Interviewer: The target is a BlaI/MecI/CopY family transcriptional regulator from Eubacteriales.

Target sequence: MNNKLSPTEYQFMEIIWEHPDGVSSFDIYNQFSQSLSAKSTILSRIVKKGYARCEHKGKQVYYYANLTKRDYEKLIIQEDIKQKMGFNSFQKLFAAFCGKKGLTENQANQLRKLIEEMEDDE

Starting nanobody, numbered sequentially like the target: QVQLQESGGGLVQPGGSLRLSCAASGTGNIYVQMGWYRQAPGKERELVASITYNGYADYAESVEGRFTISRDNVKNTLYLQMNSLKPEDTAMYYCRDYFRDSWGQGTQVTVSS

Backbone model:
């Protein structure tokens, strides 16, 4: 299991991503119906995975993202591709994408297929 | 497989400076949080500094104000600028990628008068 956000963790993280200047635990908790202890555990897991950090500002705890939603999604796509195609295949695909020639038709089809498999999880 | 390569260690006098580098493999890889750890002989490995993808840095109290962590997300390189070095900073320094829980092999820093 990669350090992917669970579906519930992702929902909480989306709130954090919507507030680039930080968001209080109170404002996050108000959007969800789980117990306070469950919500605290979910946020703790997000922080432990490294996607967010928290800071005390007076009596409130504020959460901040450590990378954008876009960068998180790129990370997850890259890791899923590496798992399905192997590390060397990913390096070759990425080099082709960023290199002088771009992707071959085969490489583009493989990438499209993997993206479609990831979208099926929604 | 080795994904992280440290360099820049060496022997330096007290009060001197060194700059450590850690090359992370994989063009285009995203390294969410990275950090420098150190281990002196007979001691446990301890956090020196960490930095997030968007540049938020955190430091151990013993090095704050003397060390600066930075990263280049294009080159996937992590840096540690060490100023005002003390004999207590003598240790093997390791680069860490938190997401993959990967470590480099380390680079030795020795501060001796």
């Amino acid at each position: 299991m990669n350090n992917k956000l669970s579906p519930t963790e992702y929902q909480f993280m989306e709130i954090i991503w919507e507030h680039p200047d930080g968001v209080s635990s109170f404002d996050i908790y108000n959007q969800f119906s789980q117990s306070l202890s469950a919500k605290s555990t979910i946020l703790s897991r997000i922080v432990k995975k490294g996607y967010a950090r928290c800071e005390h500002k007076g009596k409130q705890v504020y959460y901040y993202a450590n990378l954008t939603k876009r960068d998180y999604e790129k990370l997850i796509i890259q890791e899923d591709i590496k798992q399905k195609m192997g590390f060397n295949s990913f390096q070759k695909l990425f080099a082709a994408f960023c290199g002088k020639k771009g992707l071959t038709e085969n490489q583009a089809n493989q990438l499209r297929k993997l993206i479609e498999e990831m979208e099926d999880d929604e | 497989q080795v994904q992280l390569q440290e360099s820049g260690g060496g022997l330096v006098q007290p009060g001197g400076s060194l700059r450590l580098s850690c090359a992370a493999s994989g063009t285009g890889n995203i390294y969410v949080q990275m950090g420098w750890y150190r281990q002196a002989p007979g001691k446990e490995r301890e956090l020196v500094a960490s930095i997030t993808y968007n540049g938020y840095a955190d430091y151990a109290e013993s090095v704050e104000g003397r060390f600066t962590i930075s990263r280049d997300n294009v080159k996937n390189t992590l840096y540690l600028q060490m100023n005002s070095l003390k004999p207590e900073d003598t240790a093997m320094y390791y680069c860490r990628d938190y997401f993959r829980d990967s470590w480099g092999q380390g680079t030795q820093v020795t501060v001796s008068s």

Designer: All structures and effects here are computed predictions, not measurements.

Interviewer: The first step mutates the nanobody's CDR3 with Phe99→Tyr. The phenylalanine rests against target Asn3 and Leu75. What is the expected effect?

Designer: Binding is expected to diminish greatly, and no reliable pose emerges. Tyrosine adds only a hydroxyl, and the contacts don't explain the drop.

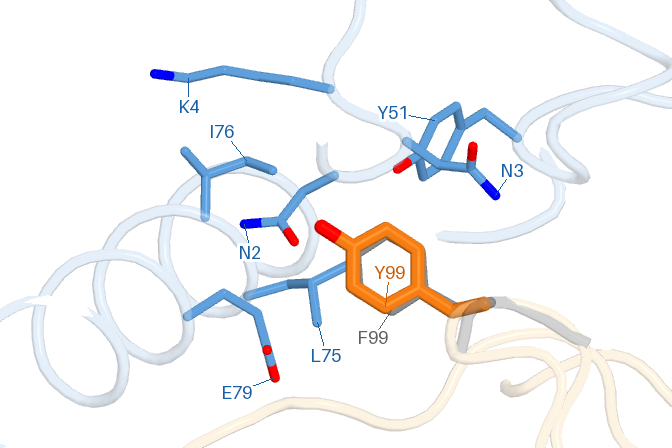
Phe99→Tyr overlaid on the parent's pose, with the old side chain gray, the new one orange, and target residues including Asn3, Tyr51 and Leu75 blue. Only one of the repeated predictions is pictured each time, with dashes for its possible hydrogen bonds; the text counts only contacts that most of the models share.

Interviewer: Next come Ile30→Ala in CDR1, with Thr52→Ile and Tyr53→Thr in CDR2. Ile30 touches target Asp71, Lys74 and Leu75; Thr52 meets Asn66; Tyr53 covers Leu67 and Asp71. Does the predicted hold change?

Designer: Yes, the predicted hold is far weaker, with no dependable placement. Shrinking two side chains may remove needed packing, though the mutations aren't separated.

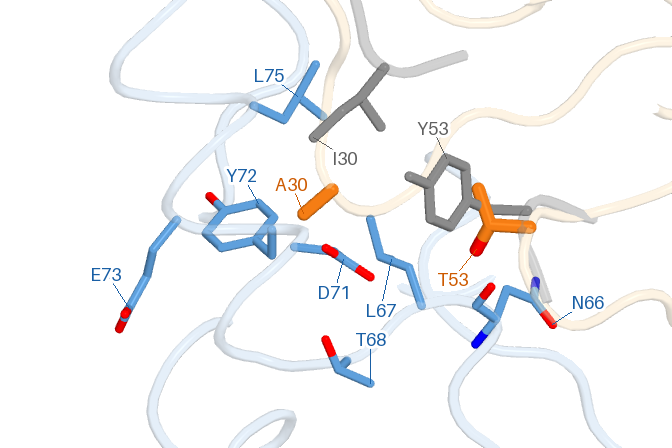
Ile30→Ala and Tyr53→Thr overlaid near target Leu67, Asp71 and Leu75.

Interviewer: Would Tyr53→Glu alone, replacing the ring against target Leu67 and Asp71, be preferred over the parent?

Designer: No, the parent is predicted to bind far better. The variant's pose is uncertain, but glutamate probably sacrifices aromatic packing while putting negative charge near the target's aspartate.

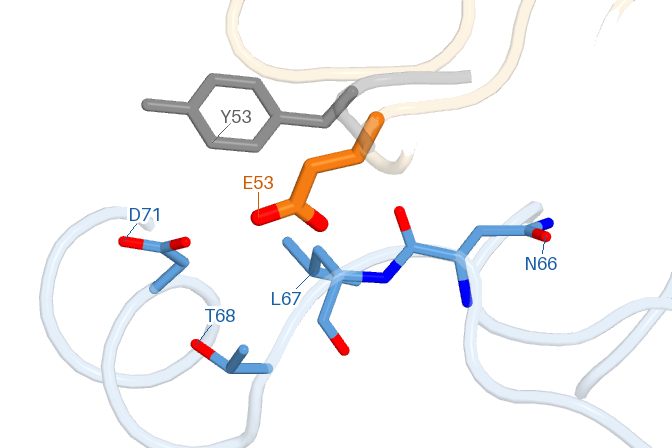
Tyr53→Glu overlaid beside target Leu67 and Asp71.

Interviewer: Take Gly28→Asp, Val32→His and Arg100→Lys. Gly28's backbone hydrogen-bonds to target Gln78, Val32 touches Leu67, and Arg100 forms a salt bridge with Glu79 near the like-charged Lys82. Does computed binding improve?

Designer: No, computed binding is much worse, without a trustworthy pose. Lysine keeps the charge, but aspartate restricts the backbone and histidine brings polar bulk to a hydrophobic contact. Any of them could be responsible.

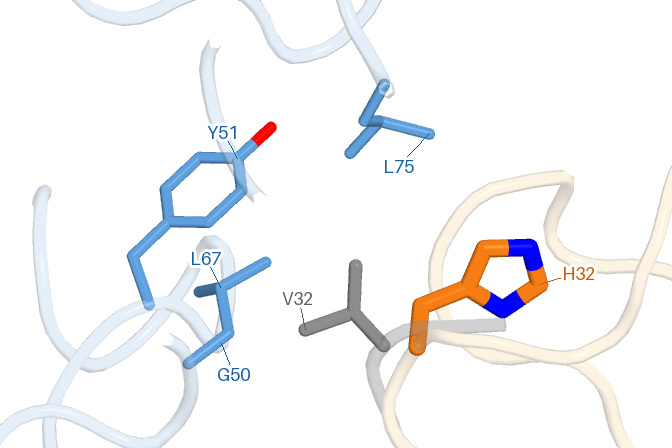
Val32→His overlaid among target Tyr51, Leu67 and Leu75.

Interviewer: Now Asn29→Phe and Met34→Leu in CDR1, plus Tyr98→Met in CDR3. Asn29 only grazes target Gln78, Lys82, Phe87 and Gln91; the other two make no lasting contact. Is the variant predicted to bind less well?

Designer: No, far better binding is predicted, and this becomes the parent. Phe29 nestles against target Lys82, Phe87 and Phe90, while Leu34 and Met98 stay out of contact. Nanobody Ile30 also gains a backbone hydrogen bond to target Gln78, and nanobody Asn54 now touches target Leu67. Filling an aromatic patch is a plausible cause, although Phe29 isn't tested alone.

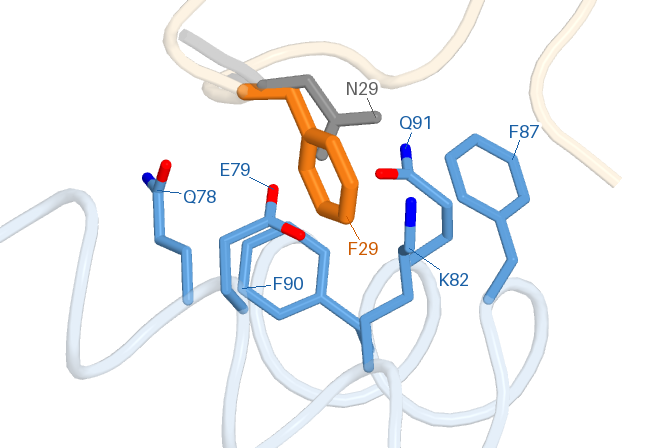
Asn29→Phe beside target Lys82, Phe87 and Phe90.

Interviewer: From that parent, consider Gly26→Ala, Phe29→Tyr and Asn54→Ser. Gly26 skims target Phe87 and Gln91, and Phe29 occupies that patch. Asn54 touches target Asn66 and Leu67 and hydrogen-bonds to the Ala65 and Asn66 backbone. What should we expect?

Designer: Binding is expected to fall sharply. Ala26 reaches target Phe87, while Tyr29 leaves it, keeps Lys82 and Phe90, and hydrogen-bonds to Glu79 and Lys82. Ser54 retains only the backbone bond with target Asn66. The new polar contacts apparently don't repay the losses.

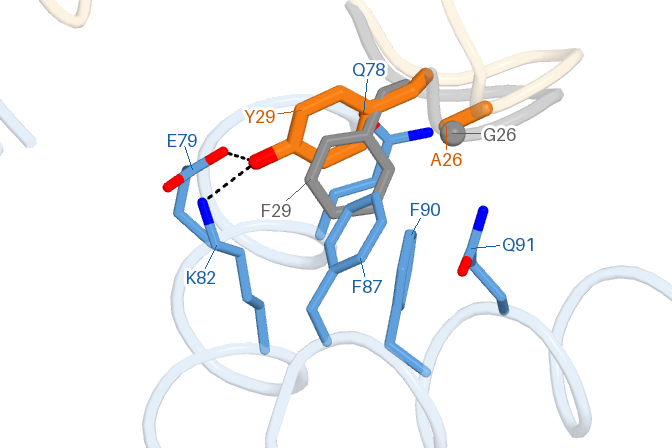
Phe29→Tyr and Gly26→Ala near target Glu79, Lys82, Phe87 and Phe90.

Interviewer: Suppose we swap in Ile30→Tyr, Tyr53→Glu and Tyr56→Phe. Ile30 lies along the target's Asp71 helix, Tyr53 covers Leu67 and Asp71, and CDR2's Tyr56 leans on Arg53 and hydrogen-bonds to Glu55. Is the modelled grip different?

Designer: Yes, the modelled grip is far weaker, and the pose is unresolved. Glu53 may suffice, given its earlier result. Tyr30 could also crowd the helix, and Phe56 lacks the bonding hydroxyl.

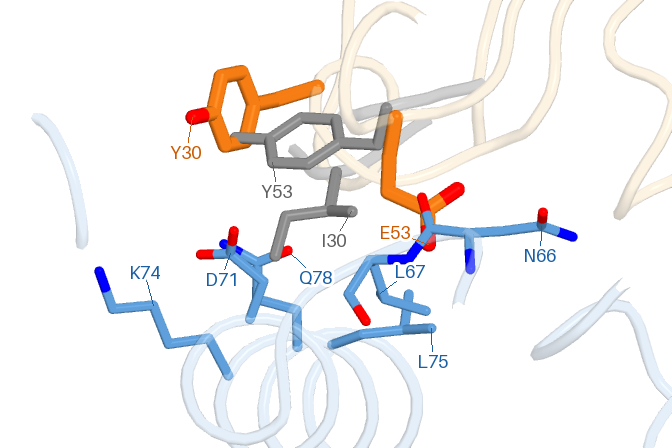
Ile30→Tyr and Tyr53→Glu overlaid near target Leu67, Asp71, Lys74 and Leu75.

Interviewer: Thr27 in CDR1 touches target Phe94, Asn54 bonds to the Ala65 and Asn66 backbone, and Arg100 pairs with Glu79. Would Thr27→Ile, Asn54→Ser and Arg100→Gln be preferred?

Designer: No, the prediction strongly favors the parent and cannot place the variant reliably. Glutamine can't form a salt bridge, and serine lost contacts before, so both are suspects.

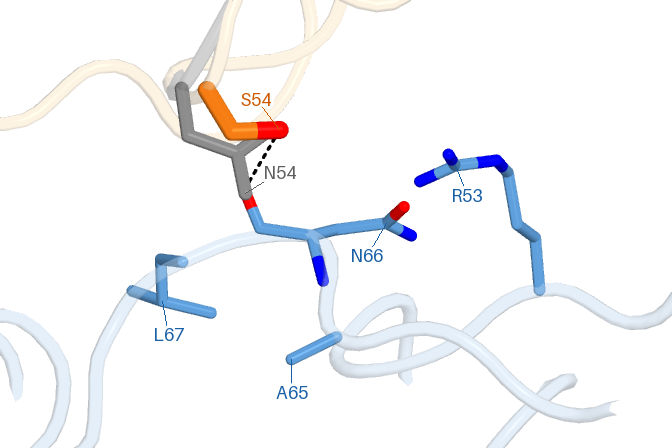
Asn54→Ser beside target Ala65, Asn66 and Leu67.

Interviewer: Do Gly28→Met, Phe29→Leu and Phe99→Leu help? Gly28 bonds to target Gln78 and Phe29 sits by Phe87 and Phe90. In this parent, Phe99 touches target Tyr51 as well as Asn3 and Leu75.

Designer: No, predicted binding drops steeply, with no convincing pose. Leucine is hydrophobic but may not substitute for a flat ring, and methionine may not fit the glycine's place.

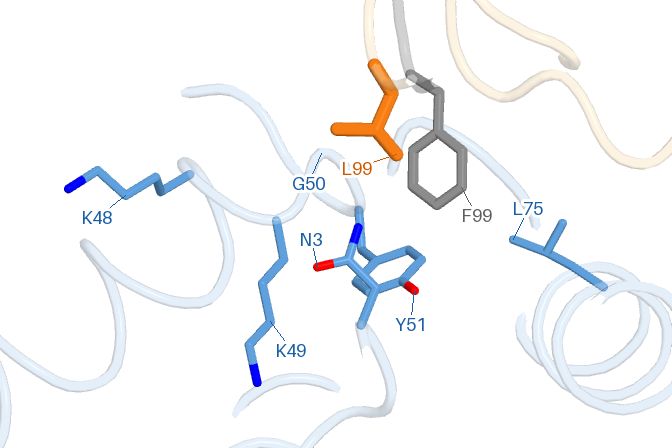
Phe99→Leu overlaid near target Asn3, Tyr51 and Leu75.

Interviewer: Val32 in CDR1 now contacts target Leu67 and Leu75. Is Val32→Ile expected to bind less well than the parent?

Designer: Yes, much weaker binding is predicted. Ile32 keeps target Leu75 but trades Leu67 for Tyr51, and nanobody Phe99 loses target Asn3. The space seems so snug that one extra carbon disturbs the neighboring packing.

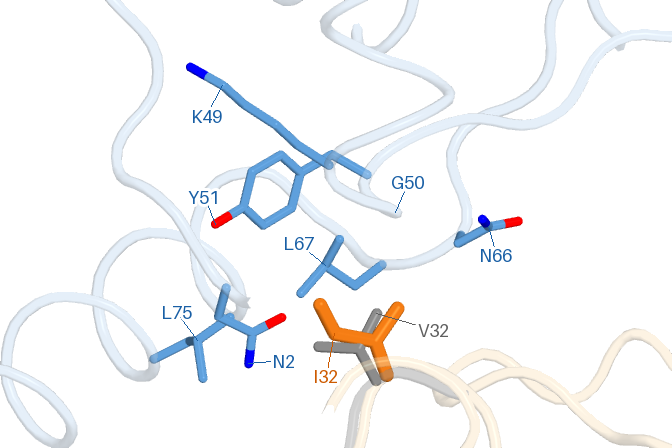
Val32→Ile among target Tyr51, Leu67 and Leu75.

Interviewer: What is the expected effect of Gly26→Phe, Tyr53→Phe and Asn54→Ile? Gly26 brushes target Phe87 and Gln91, Tyr53 covers Leu67 and Asp71, and Asn54 bonds to the target backbone.

Designer: A large loss of binding is expected, and the placement is uncertain. Isoleucine has no hydrogen-bonding side chain, and a ring at 26 may crowd CDR1. The mild change at 53 can't be judged separately.

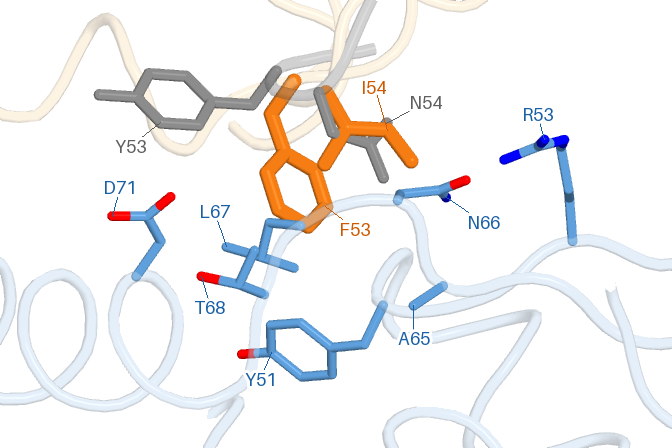
Asn54→Ile and Tyr53→Phe overlaid near target Ala65, Asn66, Leu67 and Asp71.

Interviewer: With Gly26→Ile alone, at that light contact with target Phe87 and Gln91, is the nanobody predicted to hold differently?

Designer: Yes, it is predicted to lose much of its hold, with no settled pose. Such faint contacts don't explain that; perhaps the loop needs glycine's flexibility or small size.

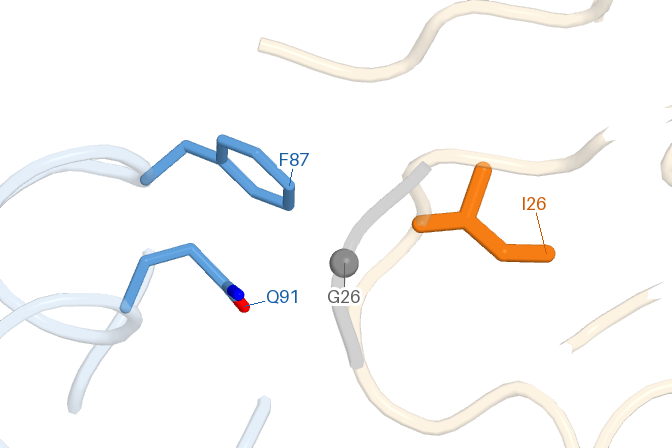
Gly26→Ile overlaid beside target Phe87 and Gln91.

Interviewer: Consider Thr27→Val, Thr52→Ser and Asn54→Gly. Thr27 meets target Phe94, Thr52 meets Asn66, and Asn54 engages Ala65 through Leu67. Is this variant preferred?

Designer: No, the parent is computed to bind better, by a clear but smaller margin. Val27 and Ser52 keep their partners. Gly54 retains the backbone bond with target Asn66 but loses the Ala65 bond and the packing, which points to the missing asparagine side chain.

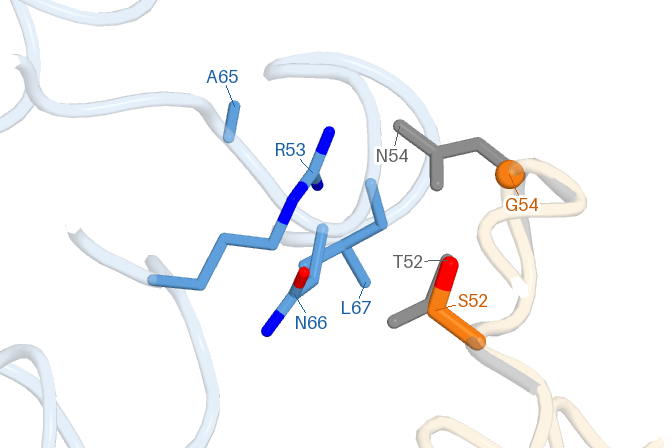
Asn54→Gly and Thr52→Ser near target Ala65, Asn66 and Leu67.

Interviewer: Does modelled binding rise with Gly26→Leu, Asn54→Leu and Tyr56→Asp? Gly26 is near target Phe87, Asn54 bonds to Ala65 and Asn66, and Tyr56 engages Arg53 and Glu55.

Designer: No, modelled binding is far worse, and no pose is dependable. Leu54 resembles asparagine in size but lacks its amide, Asp56 may repel target Glu55, and bulk at 26 is already suspect.

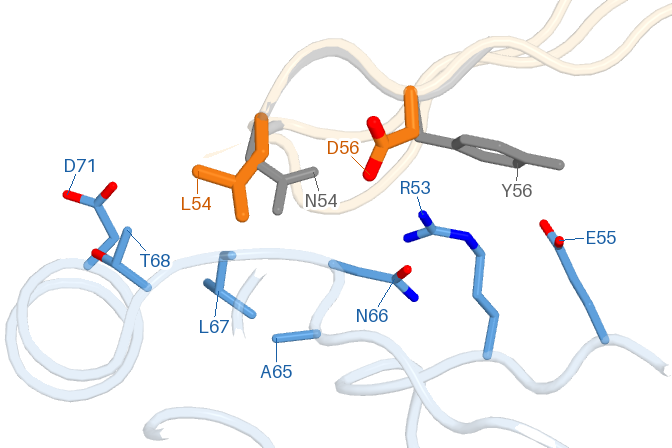
Asn54→Leu and Tyr56→Asp overlaid near target Arg53, Glu55, Ala65 and Asn66.

Interviewer: Ile30 lies against target Asp71, Lys74 and Leu75, with its backbone bonded to Gln78. Is Ile30→Gln predicted to bind less well?

Designer: Yes, far weaker binding is expected, with no clear pose. Despite the charged neighbors, this spot probably suits a compact hydrophobe against the target's leucine and the carbon chain of its lysine.

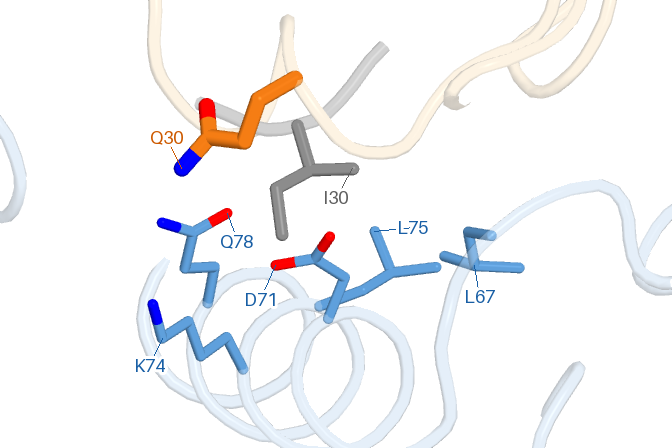
Ile30→Gln overlaid beside target Asp71, Lys74, Leu75 and Gln78.

Interviewer: What should Phe29→Ser, Tyr31→Arg and Met98→Lys do? Phe29 touches target Lys82, Phe87 and Phe90, whereas Tyr31 and Met98 have no persistent partners.

Designer: They are expected to diminish binding greatly, leaving the pose undetermined. Serine can't fill the aromatic patch, and the two added charges could unsettle the loops, but their shares are unknown.

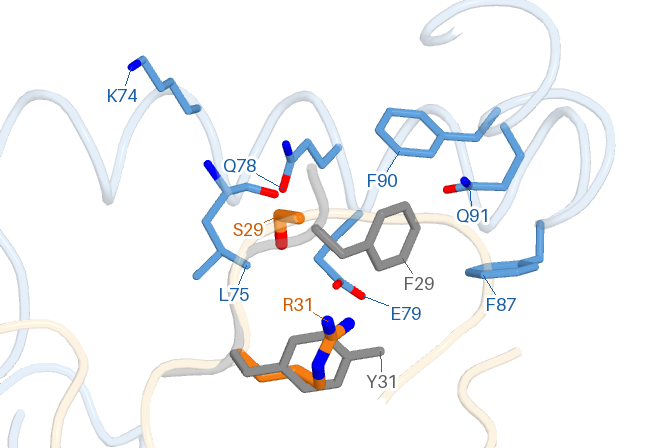
Phe29→Ser and Tyr31→Arg overlaid near target Gln78, Phe87 and Phe90.

Interviewer: Now Phe99→Tyr on the current parent, where the ring touches target Asn3, Tyr51 and Leu75. Does the predicted hold change?

Designer: Yes, it is predicted to hold on better, and the mutation is kept. Tyr99 preserves all three contacts and adds a hydrogen bond to target Tyr51. The same mutation fared far worse in the starting design, where Phe99 had no Tyr51 contact. The intervening mutations may position the ring so its hydroxyl finds a partner.

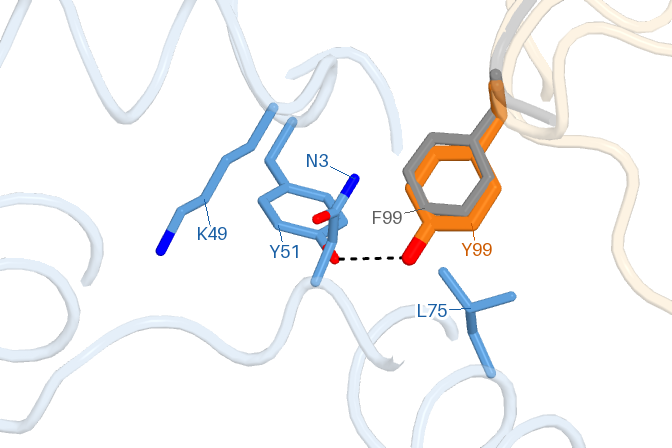
Phe99→Tyr beside target Asn3, Tyr51 and Leu75.

Interviewer: Which design comes out best overall?

Designer: That one, carrying Asn29→Phe, Met34→Leu, Tyr98→Met and Phe99→Tyr. It is predicted to bind far better than the start, with a confidently modelled interface.

Final sequence: QVQLQESGGGLVQPGGSLRLSCAASGTGFIYVQLGWYRQAPGKERELVASITYNGYADYAESVEGRFTISRDNVKNTLYLQMNSLKPEDTAMYYCRDMYRDSWGQGTQVTVSS

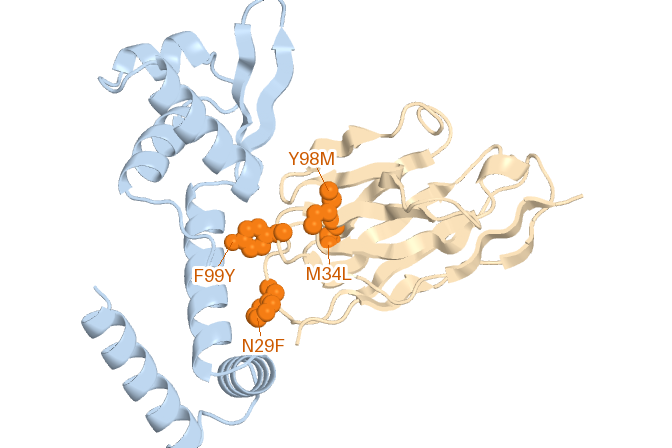
The final complex, with the target pale blue, the nanobody pale orange, and side chains that differ from the start as orange spheres.

Interviewer: What does this target want from a binder?

Designer: The predictions favor closely fitted hydrophobic packing along its helices. That means phenylalanine at nanobody position 29 against target Phe87 and Phe90, isoleucine at 30 against Lys74 and Leu75, and valine at 32 between Leu67 and Leu75. They favor Tyr53 over target Leu67 and Asp71, and Tyr99 when it can bond to target Tyr51.

Polar anchors complete the modelled interface: the nanobody's CDR1 backbone with target Gln78 and Gln91, Asn54 with the Ala65 and Asn66 backbone, Tyr56 with Glu55, and Arg100 with Glu79. Those side chains are only changed alongside others, so their individual importance is less certain.

The predictions argue against bulk at nanobody positions 26 and 32, glutamine at 30, negative charge at 53, and probably losing the amide at 54. Even a conservative mutation needs judging on the design that will carry it.